# Shaping a minibinder against an MqsR family toxin

A methionine, with its flexible, oily side chain, lies among the helical residues of this binding site, in the company of two arginines and a valine. The target is a type II toxin-antitoxin system MqsR family toxin from an unclassified Variovorax, and the binder is a helical protein of 94 residues.

Target sequence: MLRLGRISFKPDDSAMEKSKPRWSLSVVRALAVEGRWAVSHSALAGAARLGLDAAGLLRLVMALGSADFHRSMNRAADRRSWQDVYRTAGATGCVELKLSAQAELLIASCQACRP

Starting binder: SKRRKKILKRLMEVLDKLEKEGPSPSDFVEAFDLINDLLENPNSPKDRAKLMQLFDILVEVALNKNMSKEERRKMIKEMKKILKKILKEEEASQ

The predicted pose of the binder on its target:
């Protein structure tokens, strides 16, 4: 908020991308229905700690709504590693999911929400 | 509400299409979008339970690649029965 460049035509949405997803849930669900999805080793391990298998993870993804969106983040500075972060209710409480939908749906992380 | 009834009727149309014309990713996505929209504001705990039942059946129909054509149609017909109950309740409350 200390910057003076409030009129910008650059497609640099770092602060705004925290407030909206990079992929619509319609795209995410379409990839899932088409069988074009994968779950990372990290997400499977995190899911197992919460009592979920890959099918359970997909069910949570299909149940996501826009209100569950938490933020978009980039794991690297290169802007090619974007992930959308969602927080939704699971059987044991709040579950945080990180996903991307570049070419296929990747469920990259699953863990309990932190305060 | 008027919006909720429109969503319920559109969902019936999408389920009819899936039953008659077979699986379609865009039709599945629309059905999920409509059910999730309804789940954001259910009318009652009983209404929410019926909507969750629709959601669970749709997950199975859309994601289970081992489901036969005949089983899929049977499950979609079950969804339509549940949706008809929801529509009856919606019309009775107006």
């Amino acid at each position: 908020m200390l910057r003076l460049g409030r009129i910008s035509f650059k497609p640099d949405d770092s602060a705004m991308e925290k407030s909206k997803p990079r992929w619509s849930l319609s795209v995410v669900r379409a990839l899932a229905v088409e069988g074009r999805w994968a779950v990372s080793h990290s997400a499977l391990a995190g899911a197992a700690r919460l009592g979920l298998d890959a099918a359970g993870l997909l069910r949570l993804v299909m149940a996501l709504g826009s209100a569950d969106f938490h933020r978009s983040m980039n794991r690297a500075a290169d802007r090619r590693s974007w992930q959308d972060v969602y927080r939704t209710a699971g059987a044991t409480g709040c579950v945080e999911l990180k996903l991307s939908a570049q070419a296929e749906l990747l469920i990259a992380s699953c863990q309990a929400c932190r305060p | 509400s008027k919006r909720r009834k429109k969503i319920l009727k559109r969902l019936m149309e999408v389920l009819d299409k899936l039953e008659k014309e077979g699986p379609s990713p865009s039709d599945f996505v629309e059905a999920f979008d409509l059910i999730n929209d309804l789940l954001e504001n259910p009318n009652s705990p009983k209404d929410r339970a019926k909507l969750m039942q629709l959601f669970d059946i749709l997950v199975e129909v859309a994601l289970n690649k081992n489901m036969s054509k005949e089983e899929r149609r049977k499950m979609i017909k079950e969804m339509k029965k549940i949706l008809k109950k929801i529509l009856k309740e919606e019309e009775a409350s107006q």

All structures and effects here are computed, and none has been confirmed by experiment. Each trial changes the working design, the best so far, and is compared with it.

## Trial 1: E89→I

Problem: Binder E89, in helix 4, has no steady contact with the target. Is E89→I predicted to bind less well than the starting design?

Solution: No, about as well. Isoleucine also stays clear of the target, which probably explains why losing the charge matters little. E89 stays.

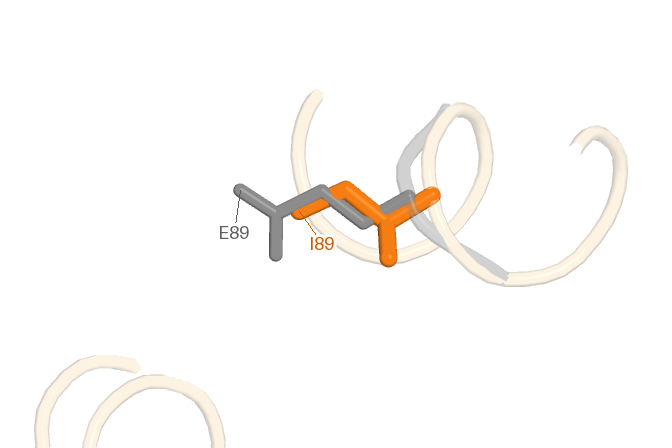
E89→I, with no target residue close enough to draw; close-ups show the old side chain in gray, the new in orange and target residues in blue. Dashes in these pictures mark polar contacts in a single prediction; the text counts only contacts that most of the models share.

## Trial 2: K6→R/L39→R

Problem: Neither binder K6, in helix 1, nor L39, in helix 2, keeps in touch with the target. Does K6→R/L39→R compromise predicted binding?

Solution: No, it improves it, and both changes enter the working design. R39 grazes target A63, while R6 makes no lasting contact. So light a touch hardly explains the gain, and neither change can take the credit alone.

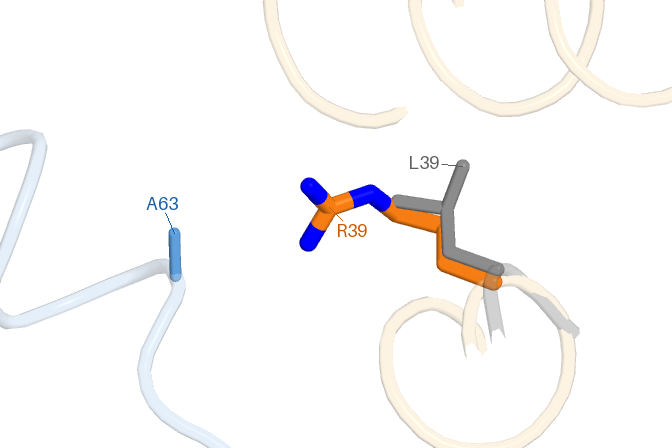
L39→R with target A63.

## Trial 3: Q94→S

Problem: Binder Q94 ends the chain and makes no steady target contact. Which is expected to bind more strongly, Q94→S or the working design?

Solution: Neither; they look equivalent. Serine likewise stays off the target, so its shorter side chain probably has nothing to affect. Q94 remains.

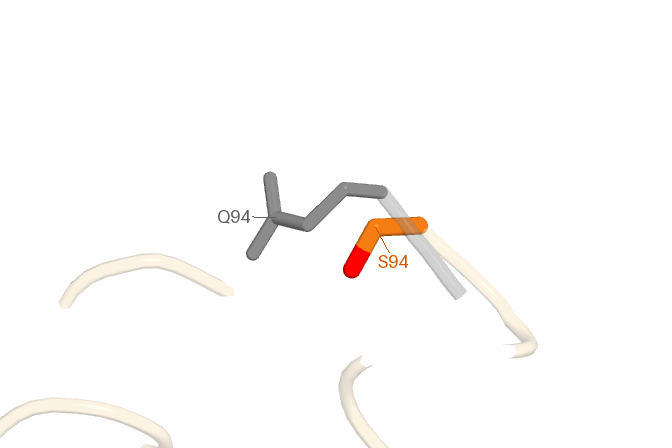
Q94→S, with no target residue within drawing range.

## Trial 4: L63→W

Problem: Binder L63, in helix 3, rests against target V33 and L58. Would L63→W be expected to lose grip?

Solution: Yes, its predicted grip loosens greatly, and L63 stays. Tryptophan adds target A32 and M62 to those neighbors. Elsewhere, binder V29 trades target S26 and R29 for V33, binder F32 loses target R29, and binder E40 gains a hydrogen bond to the target's S66 backbone. The bulky ring may be levering helix 2 out of position.

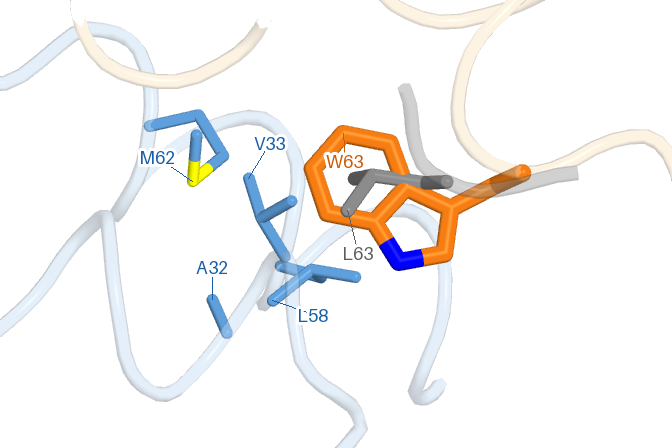
L63→W with target A32, V33, L58 and M62.

## Trial 5: P25→V/L63→M

Problem: Binder P25, in helix 2, leans on target E34, and binder L63 meets target V33 and L58. Does P25→V/L63→M bind less well in the model?

Solution: No, about as well, and neither change is kept. Valine reaches target A30 and V33 as well as E34, while methionine adds target A32. Both changes could be neutral, or their effects could cancel.

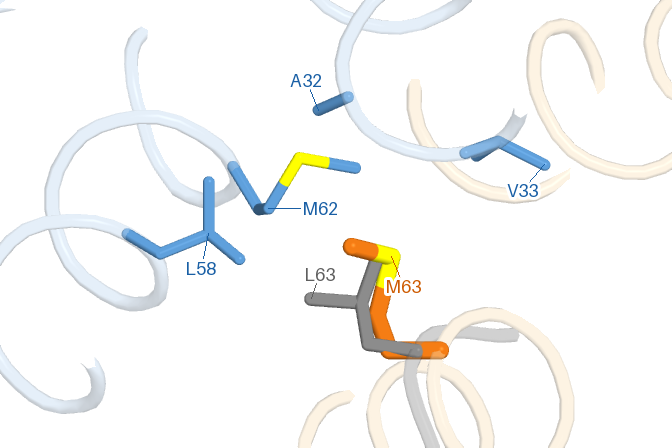
L63→M with target A32, V33, L58 and M62.

## Trial 6: L63→Y

Problem: L63→Y puts an aromatic ring where the binder's leucine touches target V33 and L58. Does it compromise predicted binding?

Solution: Yes, severely, so leucine stays. The model cannot place this binder with confidence, leaving no contacts to interpret. A rigid ring may fit this nonpolar patch less well than an aliphatic chain.

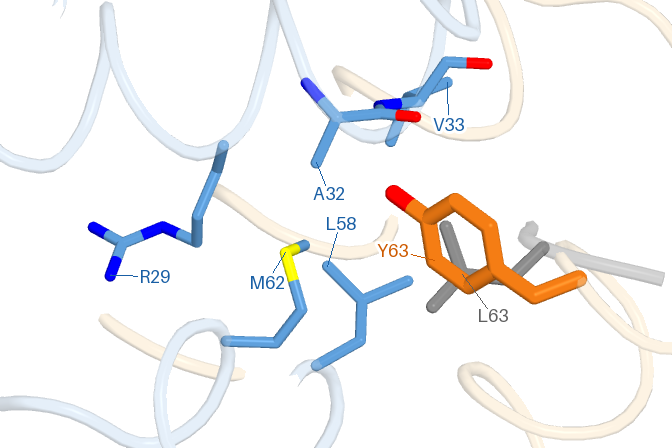
L63→Y with target R29, A32, V33, L58 and M62.

## Trial 7: V29→Q

Problem: Binder V29, in helix 2, nestles among target S26, R29 and A30. Does V29→Q or the working design have the stronger predicted binding?

Solution: The working design, by far, and it keeps V29. Glutamine touches only target S26. Its longer, polar side chain seems unable to fill the space that compact valine occupies.

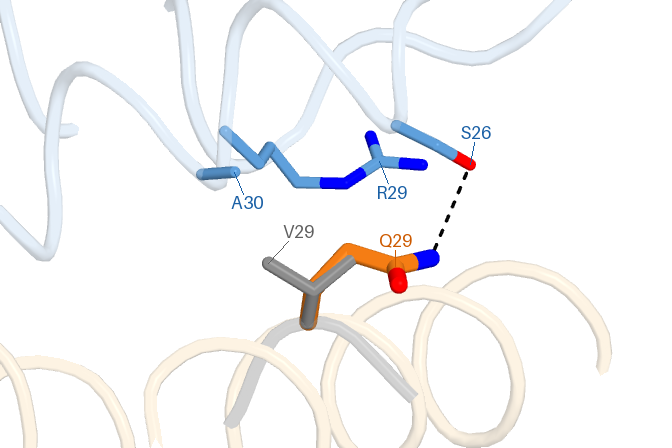
V29→Q with target S26, R29 and A30.

## Trial 8: F32→W/N36→R

Problem: In helix 2, binder F32 lies against target R29 and M62, and binder N36 hydrogen-bonds to that methionine's backbone. Would F32→W/N36→R lose grip in the model?

Solution: Yes, badly, and both changes are dropped. No reliable bound arrangement emerges. Two larger side chains may crowd target M62, but either change could be responsible.

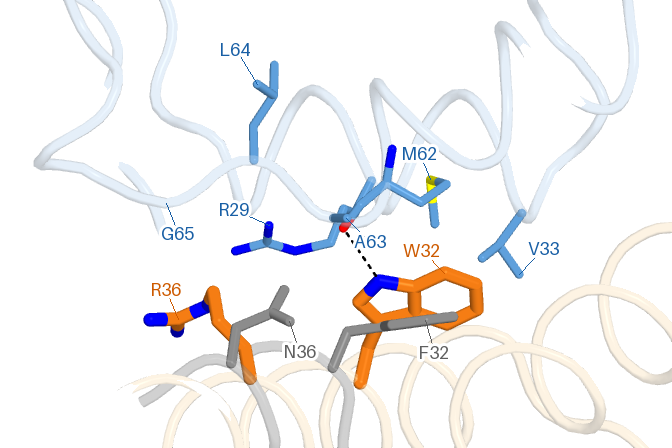
F32→W/N36→R with target R29, V33, M62, A63, L64 and G65.

## Trial 9: F55→W/V59→N

Problem: In helix 3, binder F55 covers target R59, M62 and A63, while binder V59 brushes target R59 and M62. Is F55→W/V59→N predicted to bind less well?

Solution: Yes, far less well, so the pair is discarded. Tryptophan keeps target M62 and A63 but loses R59, which the asparagine now lies against. That arginine's salt bridge passes from binder D56 to E60. Poorer nonpolar packing is a plausible cause, though the changes cannot be separated.

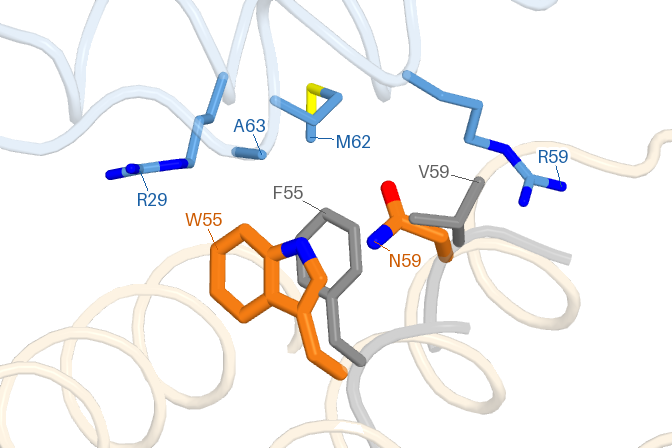
F55→W/V59→N with target R29, R59, M62 and A63.

## Trial 10: P25→V

Problem: Binder P25 touches only target E34. Does P25→V by itself compromise predicted binding?

Solution: No, it is an improvement and joins the working design. Valine contacts target A30, V33 and E34, probably burying more nonpolar surface with its branched side chain. This suggests that L63→M offset the benefit in trial 5.

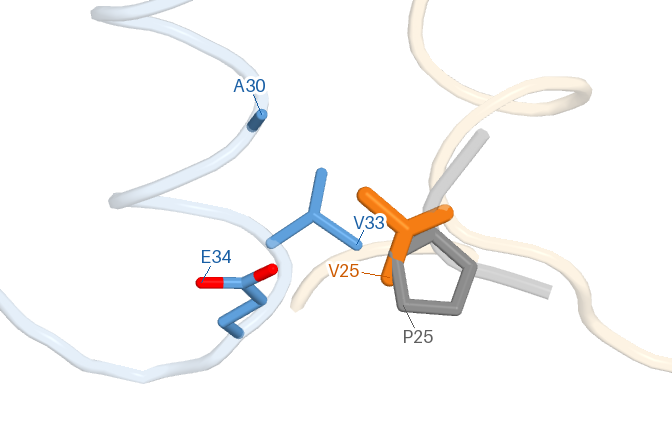
P25→V with target A30, V33 and E34.

## Trial 11: F32→Y

Problem: Binder F32 sits against target R29 and M62. Which should bind more strongly according to the model, F32→Y or the working design?

Solution: The working design, by a wide margin, so F32 stays. Tyrosine touches the same two residues, and the contacts alone do not explain the loss. Burying a polar group without a good partner may be the cost.

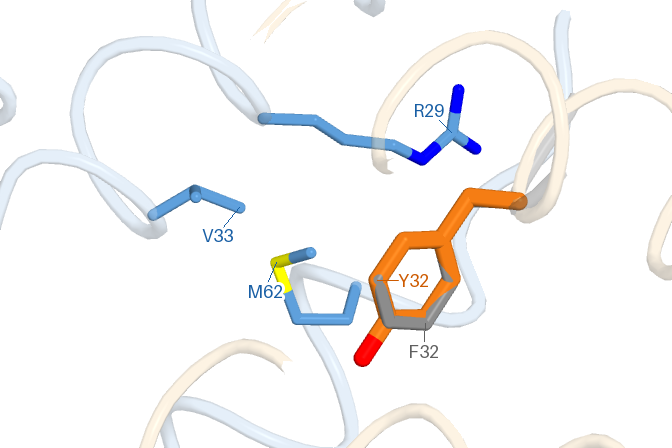
F32→Y with target R29, V33 and M62.

## Trial 12: F55→Y/K65→E

Problem: Binder F55 spans target R59, M62 and A63, and binder K65, in a loop, hydrogen-bonds to the backbone of target V33. Would F55→Y/K65→E be expected to lose grip?

Solution: Yes, its modelled grip loosens sharply, and neither change is kept. Tyrosine still lies on target M62 and A63 and forms hydrogen bonds to the backbone of target R59 and A63. Glutamate cannot donate lysine's hydrogen bond and loses contact. The new bonds do not rescue the pair, and either change may be at fault.

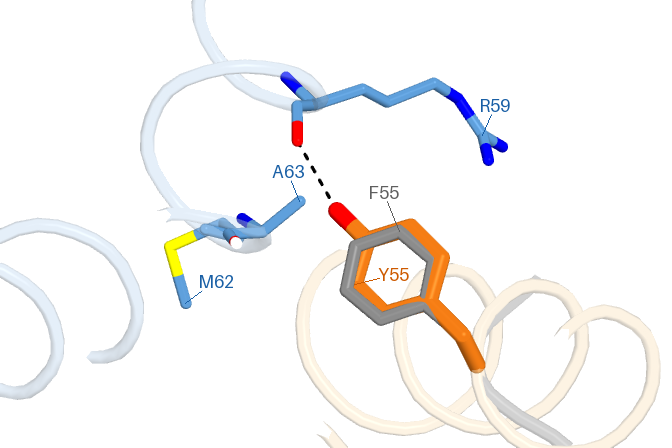
F55→Y with target R59, M62 and A63.

## Trial 13: Q94→S

Problem: The binder's terminal Q94 still has no steady target contact. With V25 in place, is Q94→S predicted to bind less well?

Solution: No, about as well. Serine again finds no partner, as fits a chain end outside the interface. Q94 is retained.

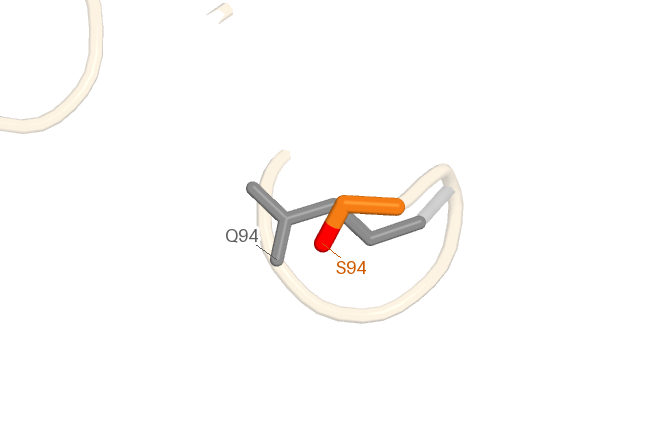
Q94→S, with no target residue near enough to show.

## Trial 14: E60→P

Problem: Binder E60, in helix 3, holds no steady contact with the target. Does E60→P compromise predicted binding?

Solution: No, it roughly matches the working design, which keeps E60. Proline stays off the target, while binder L63 gains contact with target M62. Proline often distorts helices, so this tie says little about the binder's own stability.

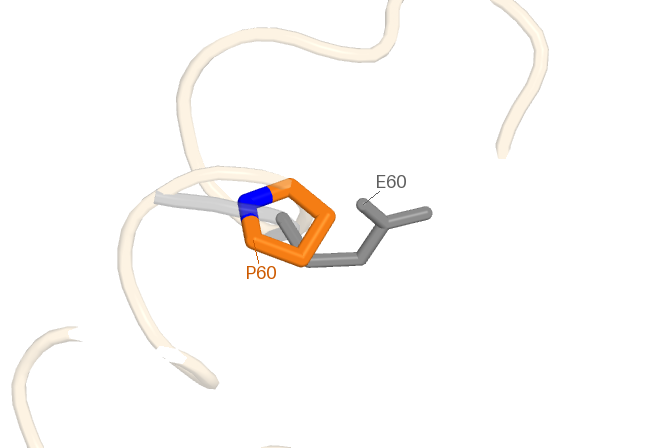
E60→P, with no target residue close enough to draw.

## Trial 15: F32→H

Problem: F32→H gives the binder a smaller, more polar ring where phenylalanine meets target R29 and M62. Which version has the stronger predicted binding?

Solution: The working design, by a long way, and F32 stays. Histidine keeps both neighbors, so lost contacts are not the explanation. Since smaller histidine and larger tyrosine both fare poorly, the position seems to favor a wholly nonpolar ring.

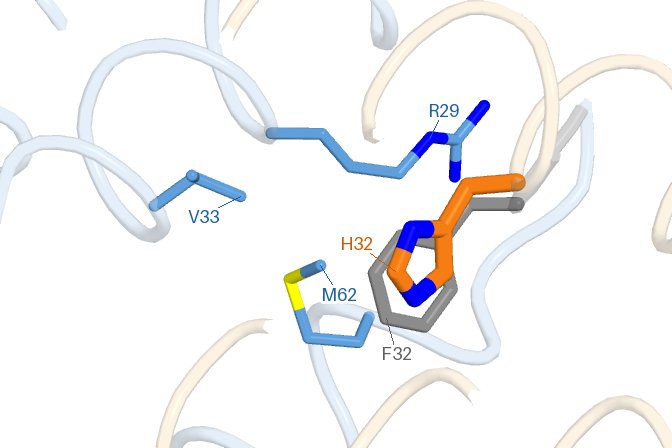
F32→H with target R29, V33 and M62.

## Trial 16: S24→T

Problem: Binder S24, in the loop before helix 2, has no lasting target contact. Would S24→T lose grip in the model?

Solution: No, its predicted grip is about the same. Threonine preserves the hydroxyl and also stays off the target, so the extra methyl group probably matters little. S24 remains.

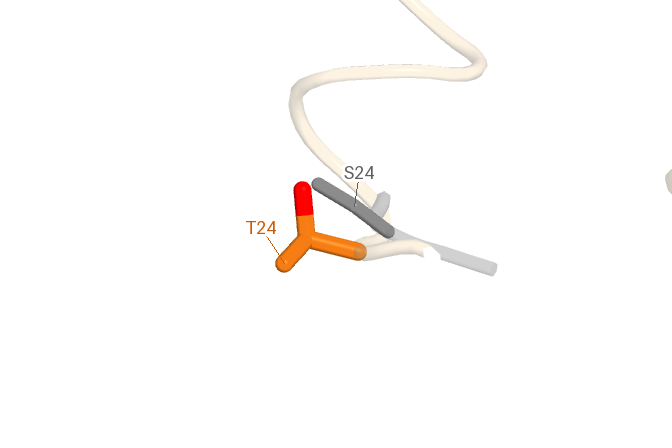
S24→T, with no target residue within drawing range.

## Trial 17: L63→W

Problem: Binder L63 now touches target A32, V33 and L58. In this setting, is L63→W expected to bind less well?

Solution: Yes, much less well, and L63 stays. Tryptophan adds target M62 and a hydrogen bond to the target's A32 backbone, but binder K65 loses its bond to the backbone of target V33. Again the ring appears to gain contacts at its neighbors' expense.

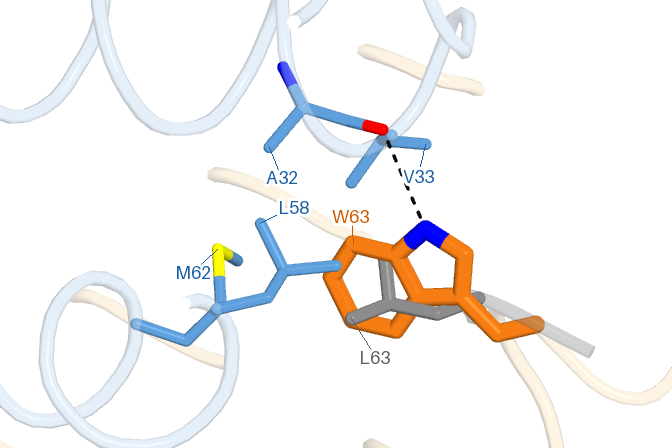
L63→W with target A32, V33, L58 and M62.

## Trial 18: D56→E/L63→D

Problem: In helix 3, binder D56 now only skims target R59, while binder L63 lies on target A32, V33 and L58. Does D56→E/L63→D compromise predicted binding?

Solution: Yes, heavily, and both are set aside. The model finds no dependable placement for the binder. Pressing a charged aspartate into a nonpolar patch is the likelier cause, though neither change is tested alone.

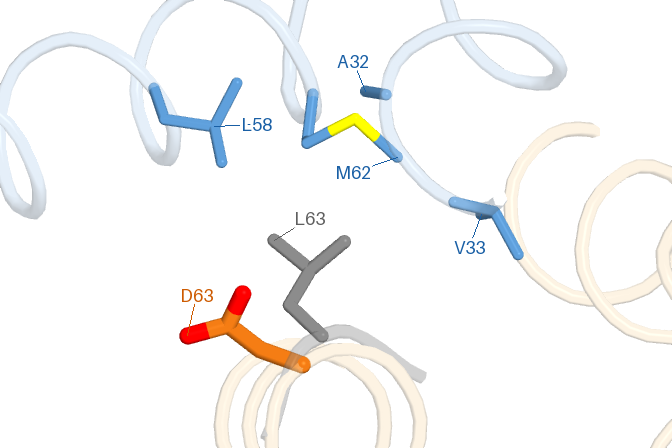
L63→D with target A32, V33, L58 and M62.

## Trial 19: L63→Y

Problem: L63→Y replaces the binder leucine that contacts target A32, V33 and L58, this time with V25 present. Is the variant or the working design predicted to bind more strongly?

Solution: The working design, by far, so it keeps L63. Tyrosine touches target A32 and L58 but misses V33, and binder K65 loses its hydrogen bond to that valine's backbone. Like tryptophan, the ring seems too bulky to sit here without disturbing nearby contacts.

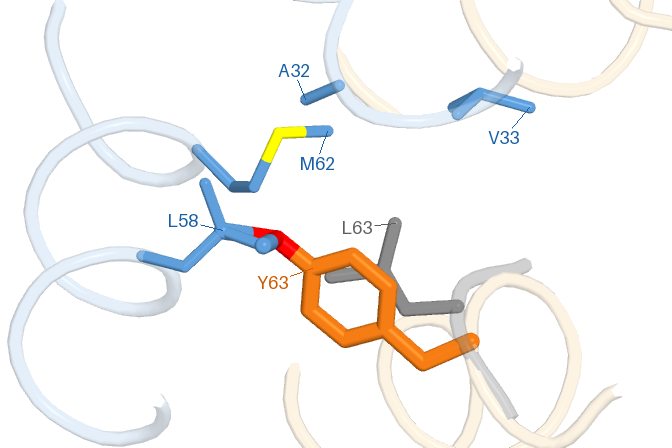
L63→Y with target A32, V33, L58 and M62.

## The overall best design

The best design carries K6→R/P25→V/L39→R. It is predicted to bind far better than the starting design, and its interface is modelled with confidence.

Final binder: SKRRKRILKRLMEVLDKLEKEGPSVSDFVEAFDLINDLRENPNSPKDRAKLMQLFDILVEVALNKNMSKEERRKMIKEMKKILKKILKEEEASQ

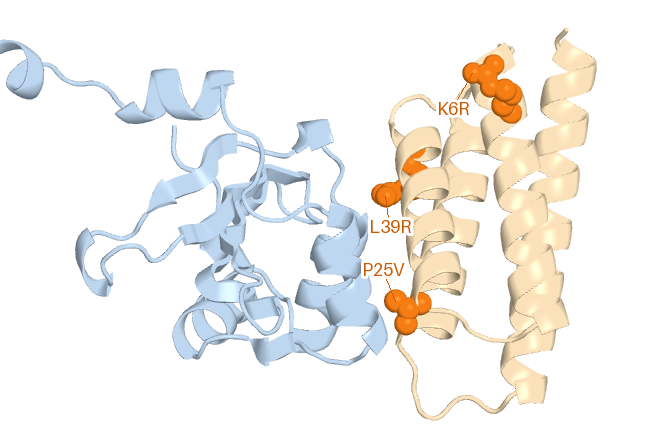
The whole final complex, with the target in pale blue, the binder in pale orange and side chains that differ from the start as orange spheres.

## What this target wants

The predictions favor closely fitted nonpolar side chains on binder helices 2 and 3. Compact valines suit binder position 25, against target A30, V33 and E34, and position 29, against target S26, R29 and A30. Phenylalanine is favored at binder position 32, beside target R29 and M62. Binder F55 covers target R59, M62 and A63, though its replacements are tested only in pairs, and the untested binder F28 rests on target V33. At binder position 63, leucine best suits the patch formed by target A32, V33 and L58.

Polar contacts accompany this packing. Binder D33, also untested, hydrogen-bonds to target S26 and forms a salt bridge with target R29. Binder N36 and K65 bond to the backbone of target M62 and V33, respectively. The binder's R6 and R39 are favored together, for reasons that remain unclear.

The predictions argue against glutamine at binder position 29, polar rings at 32, and large aromatics, and probably negative charge, at 63. They show little to gain from the changes tried at binder positions 24, 60, 89 and 94. Throughout, they appear to reward a good fit more than additional contacts.